The target is a DUF551 domain-containing protein from Aeromicrobium, possibly just one domain of it.

Target sequence: MTPPPRIRPQHVWVNLSTVQHAPAVYPGVLVEWRPVVKGWEALCTWASPDGVVHTGWLPAARLKPASG

Starting nanobody, numbered sequentially along the chain: QVQLQESGGGLVQAGGSLRLSCAASGGTSSIAMMGWFRQAPGKEREFVAASQWSNGRTYYADSVRGRFTISRDNAKNTVYLEMNSLKPEDTAVYYCAALRFRYSGDDGDTARTFWGQGTQVTVSS

Modelled complex:
Amino acid sequence: MTPPPRIRPQHVWVNLSTVQHAPAVYPGVLVEWRPVVKGWEALCTWASPDGVVHTGWLPAARLKPASG
Amino acid sequence: QVQLQESGGGLVQAGGSLRLSCAASGGTSSIAMMGWFRQAPGKEREFVAASQWSNGRTYYADSVRGRFTISRDNAKNTVYLEMNSLKPEDTAVYYCAALRFRYSGDDGDTARTFWGQGTQVTVSS
């Protein structure tokens, strides 16, 4: 019997920049990946500068591992 | 460079079974997702099954849920797709795919999907 999968959170930068609102790069946590028809998305939670916390599925291209 | 080598395809009668393998080499410590997509003639490539590397969670397209099982061997960086109760509509080239997600100074190199060359699965009626 296999134990259930454990969540392995990863610190990431979440890039929500657009042509009209760049830069919009926020600290966040990636908690899980999922496949989609043509590729991959990750479930992330991130904080905007005003302290509001967001959660959502984001394309891999918007995500970057945080490092020192 | 992540390199992916598929094996195990072939011809099988409807209701039969096949087991695909995909071994990864080169830069495998940063693989986040690994799994299978397929492409039937005249159709776009579509997701089949995948495993998240860090926690072992598995995912299936609705069309294969209950018939296909993905598993992995972490020591060999290999995923397997056990395909049971095969149907003619499963006929396709099956591609192994791996998402590499790693730190990089080049934004274009932080999230990249690597693909195998594909293995043909043909299910006759």
């Amino acid at each position: 019997m296999t134990p259930p999968p454990r969540i392995r959170p990863q610190h990431v930068w979440v890039n929500l920049s657009t042509v009209q609102h760049a830069p919009a790069v926020y600290p966040g946590v990636l908690v899980e990946w999922r496949p989609v028809v043509k590729g991959w998305e990750a479930l992330c939670t991130w904080a905007s500068p005003d302290g509001v916390v967001h959660t959502g599925w984001l394309p891999a291209a918007r995500l970057k591992p945080a490092s020192g | 460079q992540v390199q992916l080598q598929e094996s195990g395809g072939g011809l099988v009668q409807a209701g039969g079974s096949l087991r695909l393998s995909c071994a990864a080499s080169g830069g495998t410590s940063s693989i986040a997702m690994m799994g299978w997509f397929r492409q039937a003639p005249g159709k776009e490539r579509e997701f089949v099954a995948a495993s998240q590397w860090s926690n072992g969670r598995t995912y299936y397209a609705d069309s294969v849920r209950g018939r296909f099982t993905i598993s992995r061997d972490n020591a060999k960086n290999t995923v397997y797709l056990e395909m049971n109760s095969l149907k003619p509509e499963d006929t396709a080239v099956y591609y192994c795919a791996a998402l590499r997600f790693r730190y990089s100074g080049d934004d274009g190199d932080t999230a990249r999907t690597f693909w195998g060359q594909g293995t043909q699965v043909t299910v006759s009626s």

All structures and binding outcomes described here are computed, not measured.

What does Arg57Thr do in the nanobody's CDR2?

Result: Predicted affinity is about the same. Arg57 lies against the target's Pro5 and forms a salt bridge with its Glu32, whereas the short, neutral threonine makes no lasting contact. The bridge apparently adds little, and the starting design remains the running best.

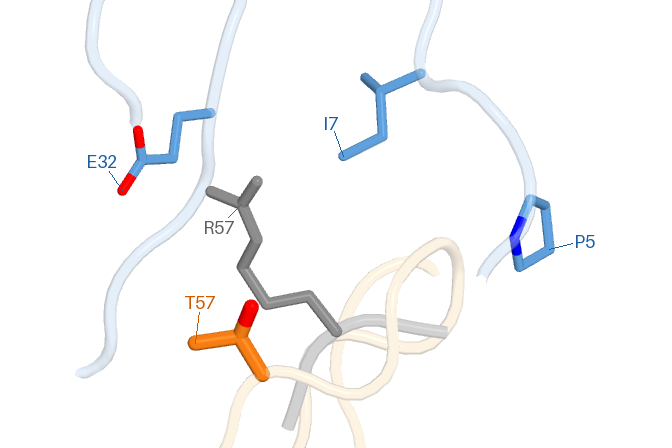
Arg57Thr near the target's Pro5, Ile7 and Glu32, with the old side chain in gray, the new one in orange and target residues in blue. The close-ups each come from a single predicted structure, whose polar contacts are dashed; the description keeps to bonds found in a majority of the models.

How does the nanobody fare with Ala32Ile/Thr110Ser, in CDR1 and CDR3?

Result: This mutant is a better predicted binder and becomes the running best. Like the alanine, Ile32 touches the target's Trp33, but it has more hydrophobic surface to offer. Ser110 settles against the target's Lys64, which threonine only grazed. The framework gains contacts with the target's Val37 and Gly39, while the binder's Gln52 lets go of Trp33. Either swap could be responsible for the gain.

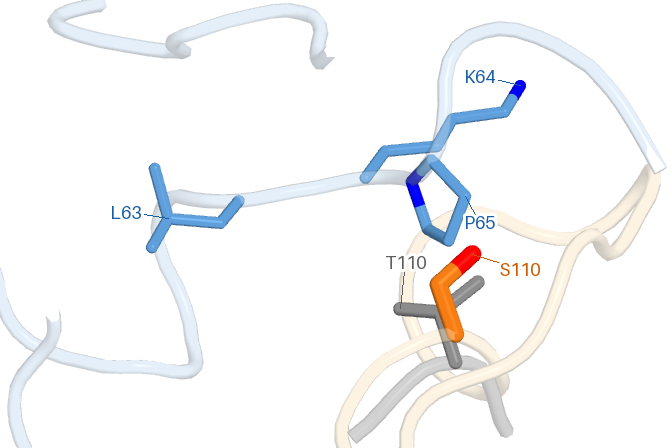
Thr110Ser beside the target's Leu63, Lys64 and Pro65.

What happens with Ser104Gly/Asp107Pro in CDR3?

Result: Predicted affinity decreases sharply. Position 104 only skims the target with either residue. Asp107 forms a salt bridge with the target's Lys64, while proline has no stable contact, and the binder's Tyr103 shifts from the target's Ser67 to Gln10. Glycine loosens a backbone and proline constrains it, so a reshaped loop may matter more than the lost charge.

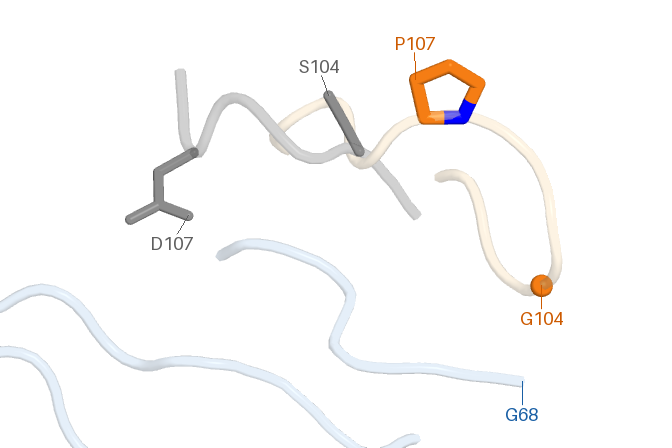
Ser104Gly/Asp107Pro near the target's Gly68, with the old binder laid onto the new pose.

And Tyr103Gln/Ser110Trp, in the same loop?

Result: The mutant is a poorer predicted binder than the running best. Tyr103 rests along the target's tail, on Ala66, Ser67 and Gly68, and glutamine fails to hold on there. Trp110 reaches far beyond the serine, adding the target's Trp13, Asn15, Val25, Arg62 and Leu63. Meanwhile, the binder's Phe101 loses the target's Gln10 and Val12. A broad new patch of contact evidently does not guarantee a better interface overall.

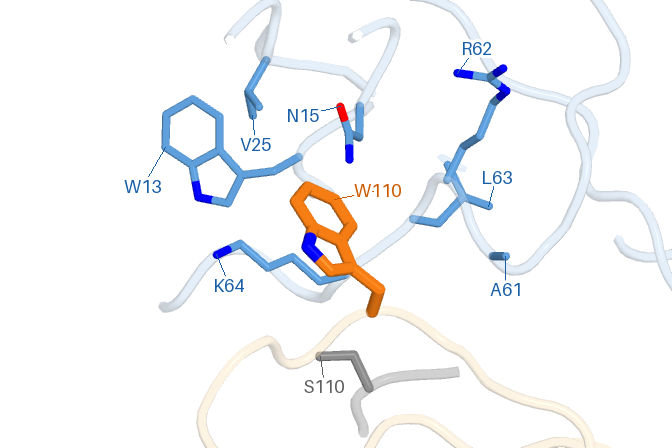
Ser110Trp among the target's Trp13, Asn15, Val25 and Ala61 through Lys64.

What about Tyr103Ala alone?

Result: Predicted affinity decreases. Alanine touches the target's Pro65 but gives up the stretch from Ala66 to Gly68. With no second swap involved, this suggests that the tyrosine side chain contributes, probably by laying its flat ring along the tail.

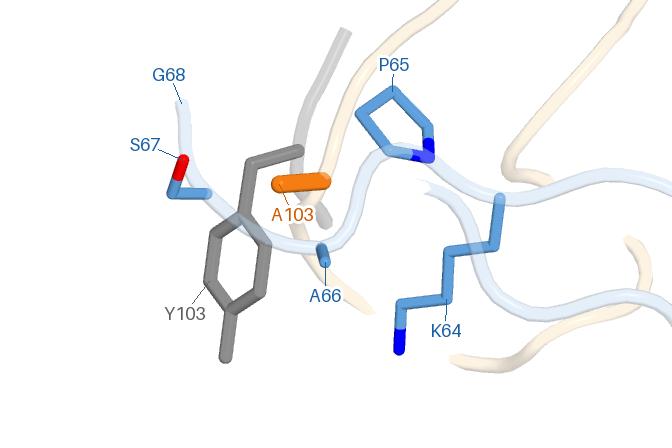
Tyr103Ala beside the target's Lys64 through Gly68.

How does Tyr103Ser compare with the running best?

Result: It is a poorer predicted binder. Serine only brushes the target's Pro65, Ser67 and Gly68. It has a hydroxyl, as tyrosine does, but lacks the ring's reach and surface, which seem to be what this site uses. Tyr103 stays.

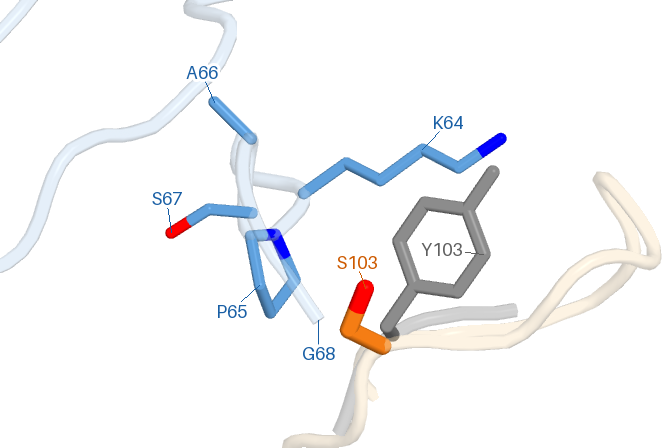
Tyr103Ser alongside the target's Lys64 through Gly68.

What comes of Leu99Phe/Gly108Asp in CDR3?

Result: Predicted affinity increases, and both swaps join the running best. Leu99 sits against the target's Trp33 and Trp40; phenylalanine keeps both and extends to its Ala60. The binder's Met33 also regains a contact with the target's Arg34. Position 108 has no persistent contact as either glycine or aspartate. An aromatic ring fitting against the tryptophans is the likelier explanation, though Asp108 could act through loop shape or charge.

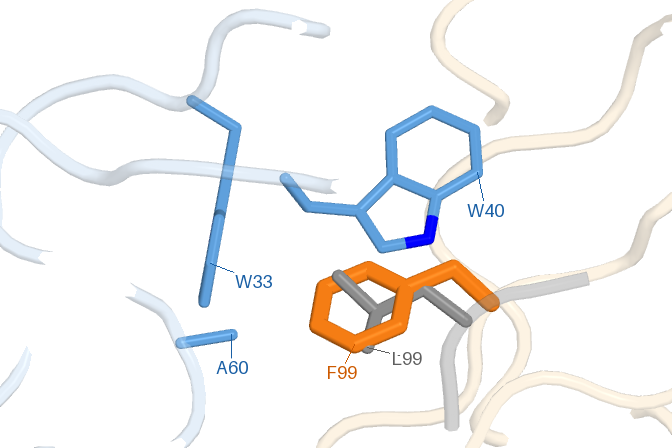
Leu99Phe with the target's Trp33, Trp40 and Ala60.

Back in CDR2, what does Arg57Lys do?

Result: Predicted affinity is essentially unchanged. Lysine keeps the positive charge and the salt bridge to the target's Glu32. Since threonine was tolerated without that bridge, position 57 looks permissive. The running best keeps arginine.

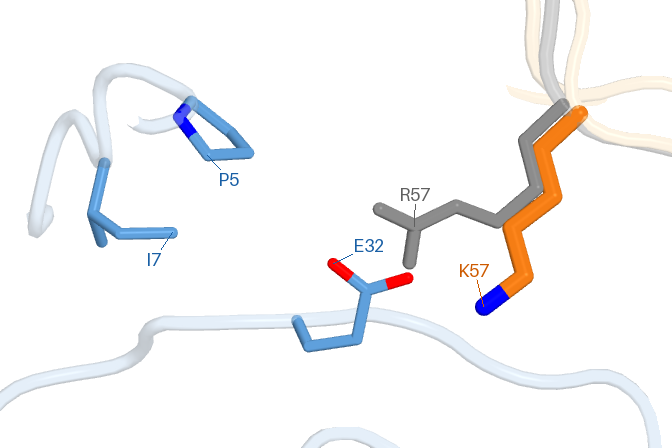
Arg57Lys near the target's Pro5, Ile7 and Glu32.

How does Tyr59Arg fare, a little further along CDR2?

Result: This is a much poorer predicted binder. Arginine preserves tyrosine's hydrogen bond to the backbone of the target's Trp33 and its contact with Pro35, and even adds a salt bridge to Glu32. Elsewhere, the binder's Met33 loses the target's Arg34, and framework Phe37 loses the target's Lys38 and Gly39. The local contacts do not explain so large a drop, but a flexible, charged chain may support this region less well than a rigid ring.

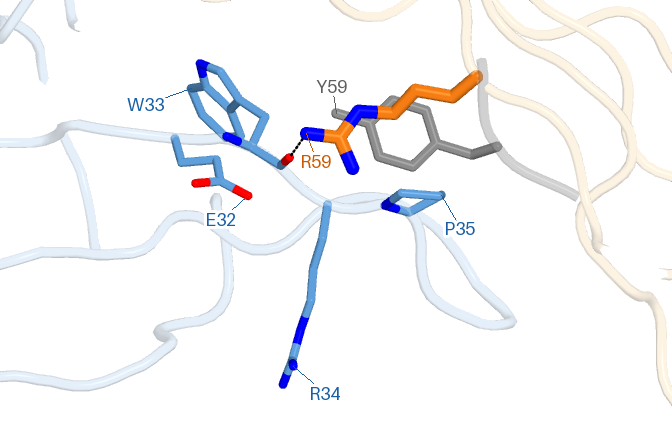
Tyr59Arg beside the target's Glu32, Trp33, Arg34 and Pro35.

What is the effect of Phe99Leu/Arg102Tyr in CDR3?

Result: Predicted affinity decreases steeply. Leu99 still reaches the target's Trp33, Trp40 and Ala60, and position 102 merely grazes its Pro65 before and after. The losses are nearby: the binder's Met33 parts from the target's Trp33 and Arg34, and its Ala111 from Ala60. Phe99 may help seat its neighbours, but the effect of Tyr102 cannot be separated out.

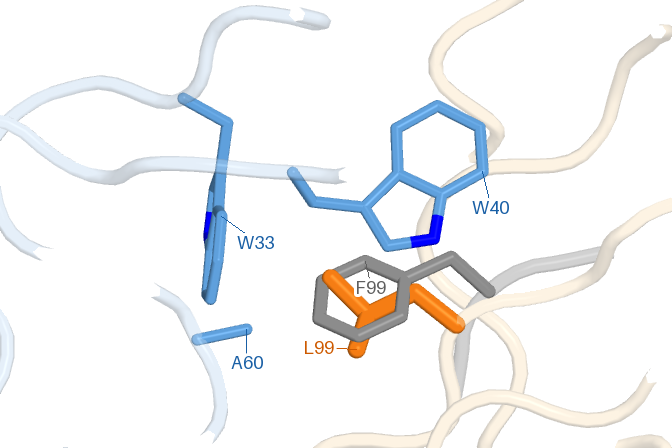
Phe99Leu against the target's Trp33, Trp40 and Ala60.

What does Met33Phe do in CDR1?

Result: The mutant is a better predicted binder and takes over as the running best. Methionine touches the target's Trp33, Arg34 and Trp40, and phenylalanine adds Pro35. Aromatic rings sit well against both tryptophan and proline, so the rigid ring plausibly fills this site more fully. The gain comes even though the binder's Tyr59 loses its hydrogen bond to the target's backbone and its Tyr103 leaves the target's Ala66.

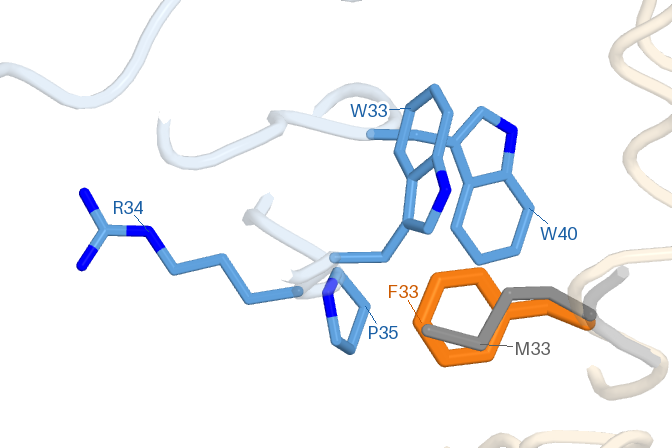
Met33Phe among the target's Trp33, Arg34, Pro35 and Trp40.

Where does Tyr103Phe/Asp107Gly, in CDR3, leave the design?

Result: Predicted affinity holds roughly steady, so neither swap is kept. Phe103 covers the target's Ser67 and Gly68, as tyrosine does, and adds Ala66. Gly107 gives up the salt bridge and scarcely meets the target's Lys64. Unless the swaps offset each other, both the tyrosine hydroxyl and this bridge are dispensable. That also favors loop shape as the explanation for the earlier Ser104Gly/Asp107Pro result.

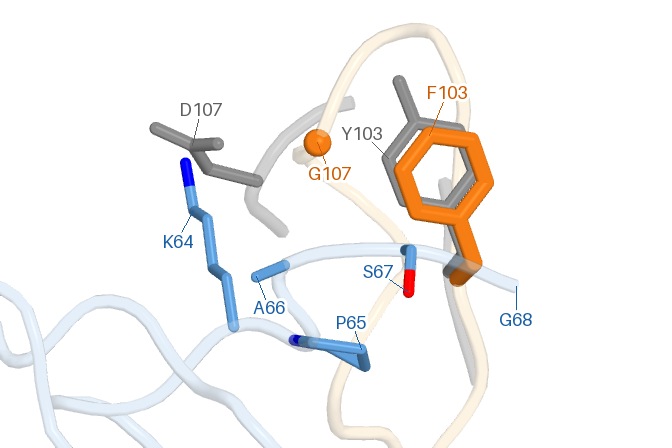
Tyr103Phe/Asp107Gly along the target's Lys64 through Gly68.

What happens with Tyr59Ile/Phe101Tyr, in CDR2 and CDR3?

Result: Predicted affinity decreases by a wide margin. Ile59 keeps tyrosine's contact with the target's Pro35. Phe101 nestles among the target's Gln10, Val12, Leu30, Trp33, Leu63, Lys64 and Pro65, but Tyr101 retains only Leu30 and Trp33, and the binder's Asp107 loses its salt bridge. The added hydroxyl may not fit this largely hydrophobic pocket, although losing the ring at 59 could contribute too.

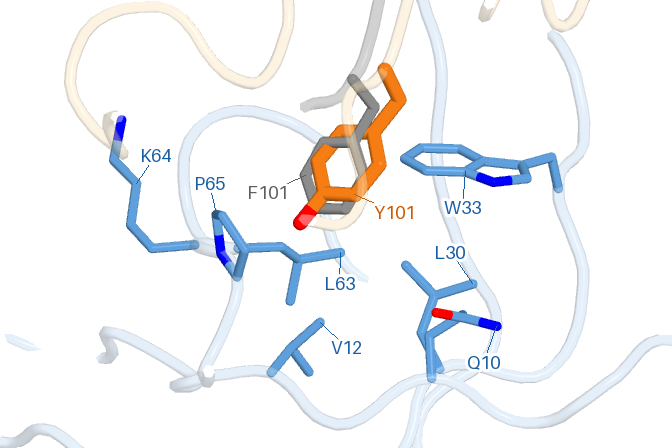
Phe101Tyr with the target's Gln10, Val12, Leu30, Trp33, Leu63, Lys64 and Pro65.

How about Ile32Asn/Phe99Leu, in CDR1 and CDR3?

Result: This mutant is a far poorer predicted binder. In the running best, Ile32 and Phe99 both lean on the target's Trp33, with Phe99 also reaching Trp40 and Ala60. The mutant cannot be placed reliably on the target, so its contacts are unknown. Making one side chain polar and the other smaller may leave too little hydrophobic support for Trp33.

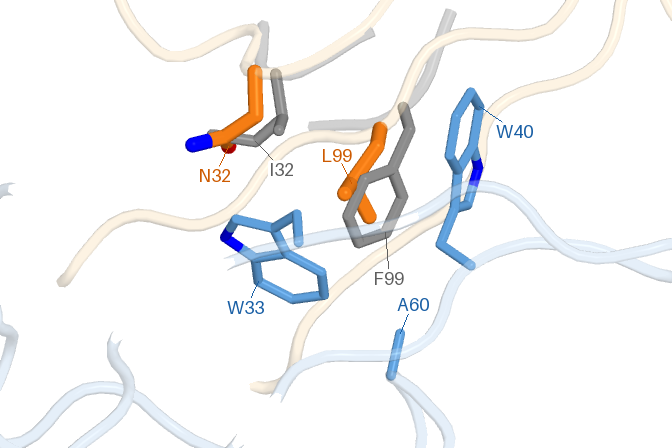
Ile32Asn/Phe99Leu near the target's Trp33, Trp40 and Ala60.

What does Phe33Ile/Phe99Leu do in those same loops?

Result: Predicted affinity decreases greatly. Both new side chains still touch the target's Trp33 and Trp40, but Ile33 loses the target's Arg34 and Pro35, and Leu99 loses its Ala60. In the framework, Phe37 pulls away from the target's Lys38 and Trp40, and Glu44 loses its salt bridge to Lys38. Smaller aliphatic groups seem unable to stand in for this pair of rings.

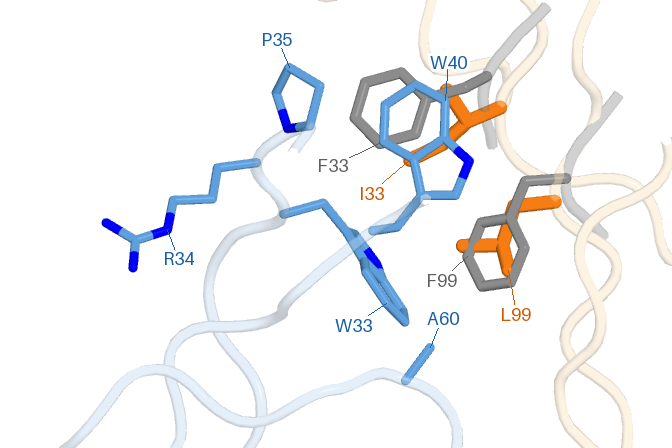
Phe33Ile/Phe99Leu with the target's Trp33, Arg34, Pro35, Trp40 and Ala60.

What about the single swap Phe33Leu?

Result: Leucine makes a poorer predicted binder. It holds the target's Trp33 and Trp40 but does not reach Arg34 or Pro35. The binder's Tyr59 recovers its hydrogen bond to the target's backbone, which is not enough to compensate. Hydrophobicity alone appears insufficient here without the breadth of a ring.

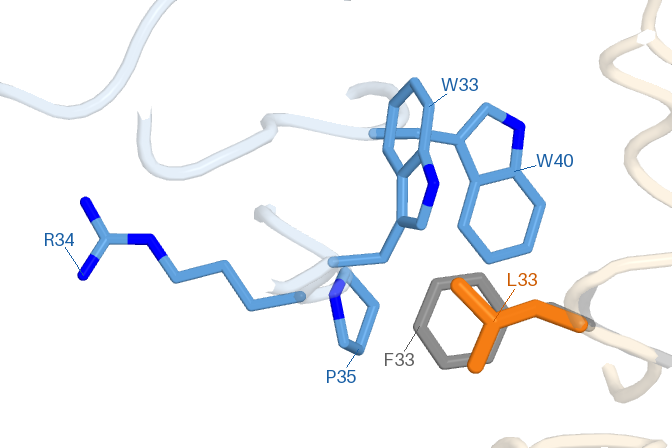
Phe33Leu beside the target's Trp33, Arg34, Pro35 and Trp40.

And Phe33Ile by itself?

Result: Predicted affinity decreases markedly. Like leucine, isoleucine keeps only the target's Trp33 and Trp40. In addition, framework Phe37 loses the target's Gly39 and Trp40, and the salt bridge from the binder's Glu44 to the target's Lys38 breaks. Isoleucine branches close to the backbone, which may explain why it fares worse than leucine. This swap is enough to cause a large drop even with Phe99 intact.

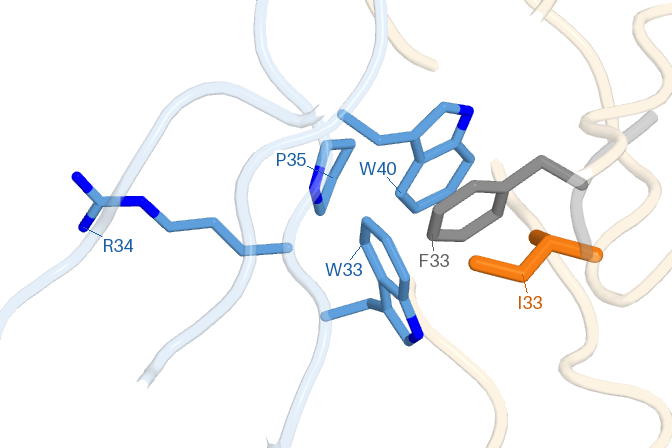
Phe33Ile beside the target's Trp33, Arg34, Pro35 and Trp40.

How does Phe33Ile/Phe99Glu fare?

Result: It is a much poorer predicted binder, with no trustworthy model of the complex from which to read contacts. Both rings that met the target's Trp33 and Trp40 are gone, and a negative charge probably suits that hydrophobic surface badly. Because Phe33Ile already causes a large drop, the glutamate's own share is unknown.

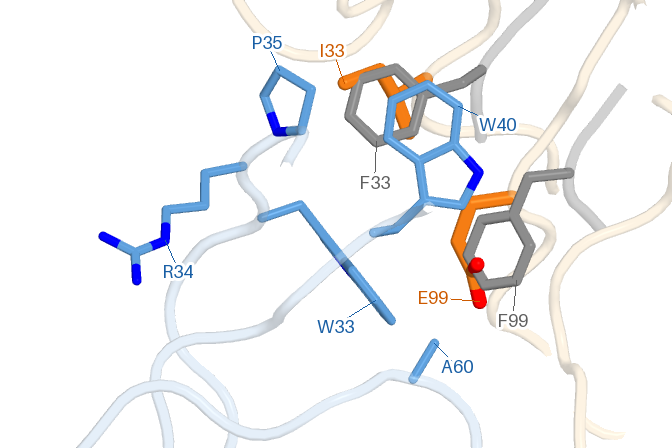
Phe33Ile/Phe99Glu near the target's Trp33, Arg34, Pro35, Trp40 and Ala60.

The best design overall carries Ala32Ile/Met33Phe/Leu99Phe/Gly108Asp/Thr110Ser. It is a far better predicted binder than the starting nanobody, and its interface is modelled with confidence.

Final sequence: QVQLQESGGGLVQAGGSLRLSCAASGGTSSIIFMGWFRQAPGKEREFVAASQWSNGRTYYADSVRGRFTISRDNAKNTVYLEMNSLKPEDTAVYYCAAFRFRYSGDDDDSARTFWGQGTQVTVSS

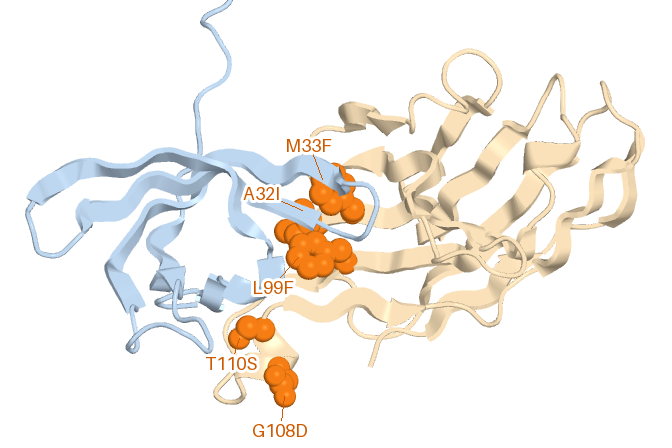
The whole final complex, with the target in pale blue, the binder in pale orange and the side chains that differ from the start as orange spheres.

For this target, the predictions favor aromatic and hydrophobic side chains gathered around its Trp33 and Trp40. Phenylalanine at binder position 33 has the clearest support, outperforming methionine, leucine and isoleucine. Phe99 and Ile32 also appear favored, though they were only ever changed alongside other residues. The same caveat applies to Phe101, which fills the pocket lined by the target's Val12, Leu30, Trp33 and Leu63.

Around that core, the predictions favor a ring at binder position 103, tyrosine or apparently phenylalanine, to cover the target's tail, and Tyr59 against the target's Pro35. The framework's Phe37, Glu44 and Phe47 hold the target's stretch from Pro35 to Trp40, but were never varied. The salt bridges from binder positions 57 and 107 seem optional.

The predictions argue against aliphatic replacements for the binder's Phe33, small residues at 103 and arginine at 59. From paired swaps, they also caution against leucine or glutamate at 99, a polar residue at 32, tyrosine at 101 and the combination of Gly104 with Pro107. Extra contacts are favored when they leave the aromatic core and its neighbours well seated.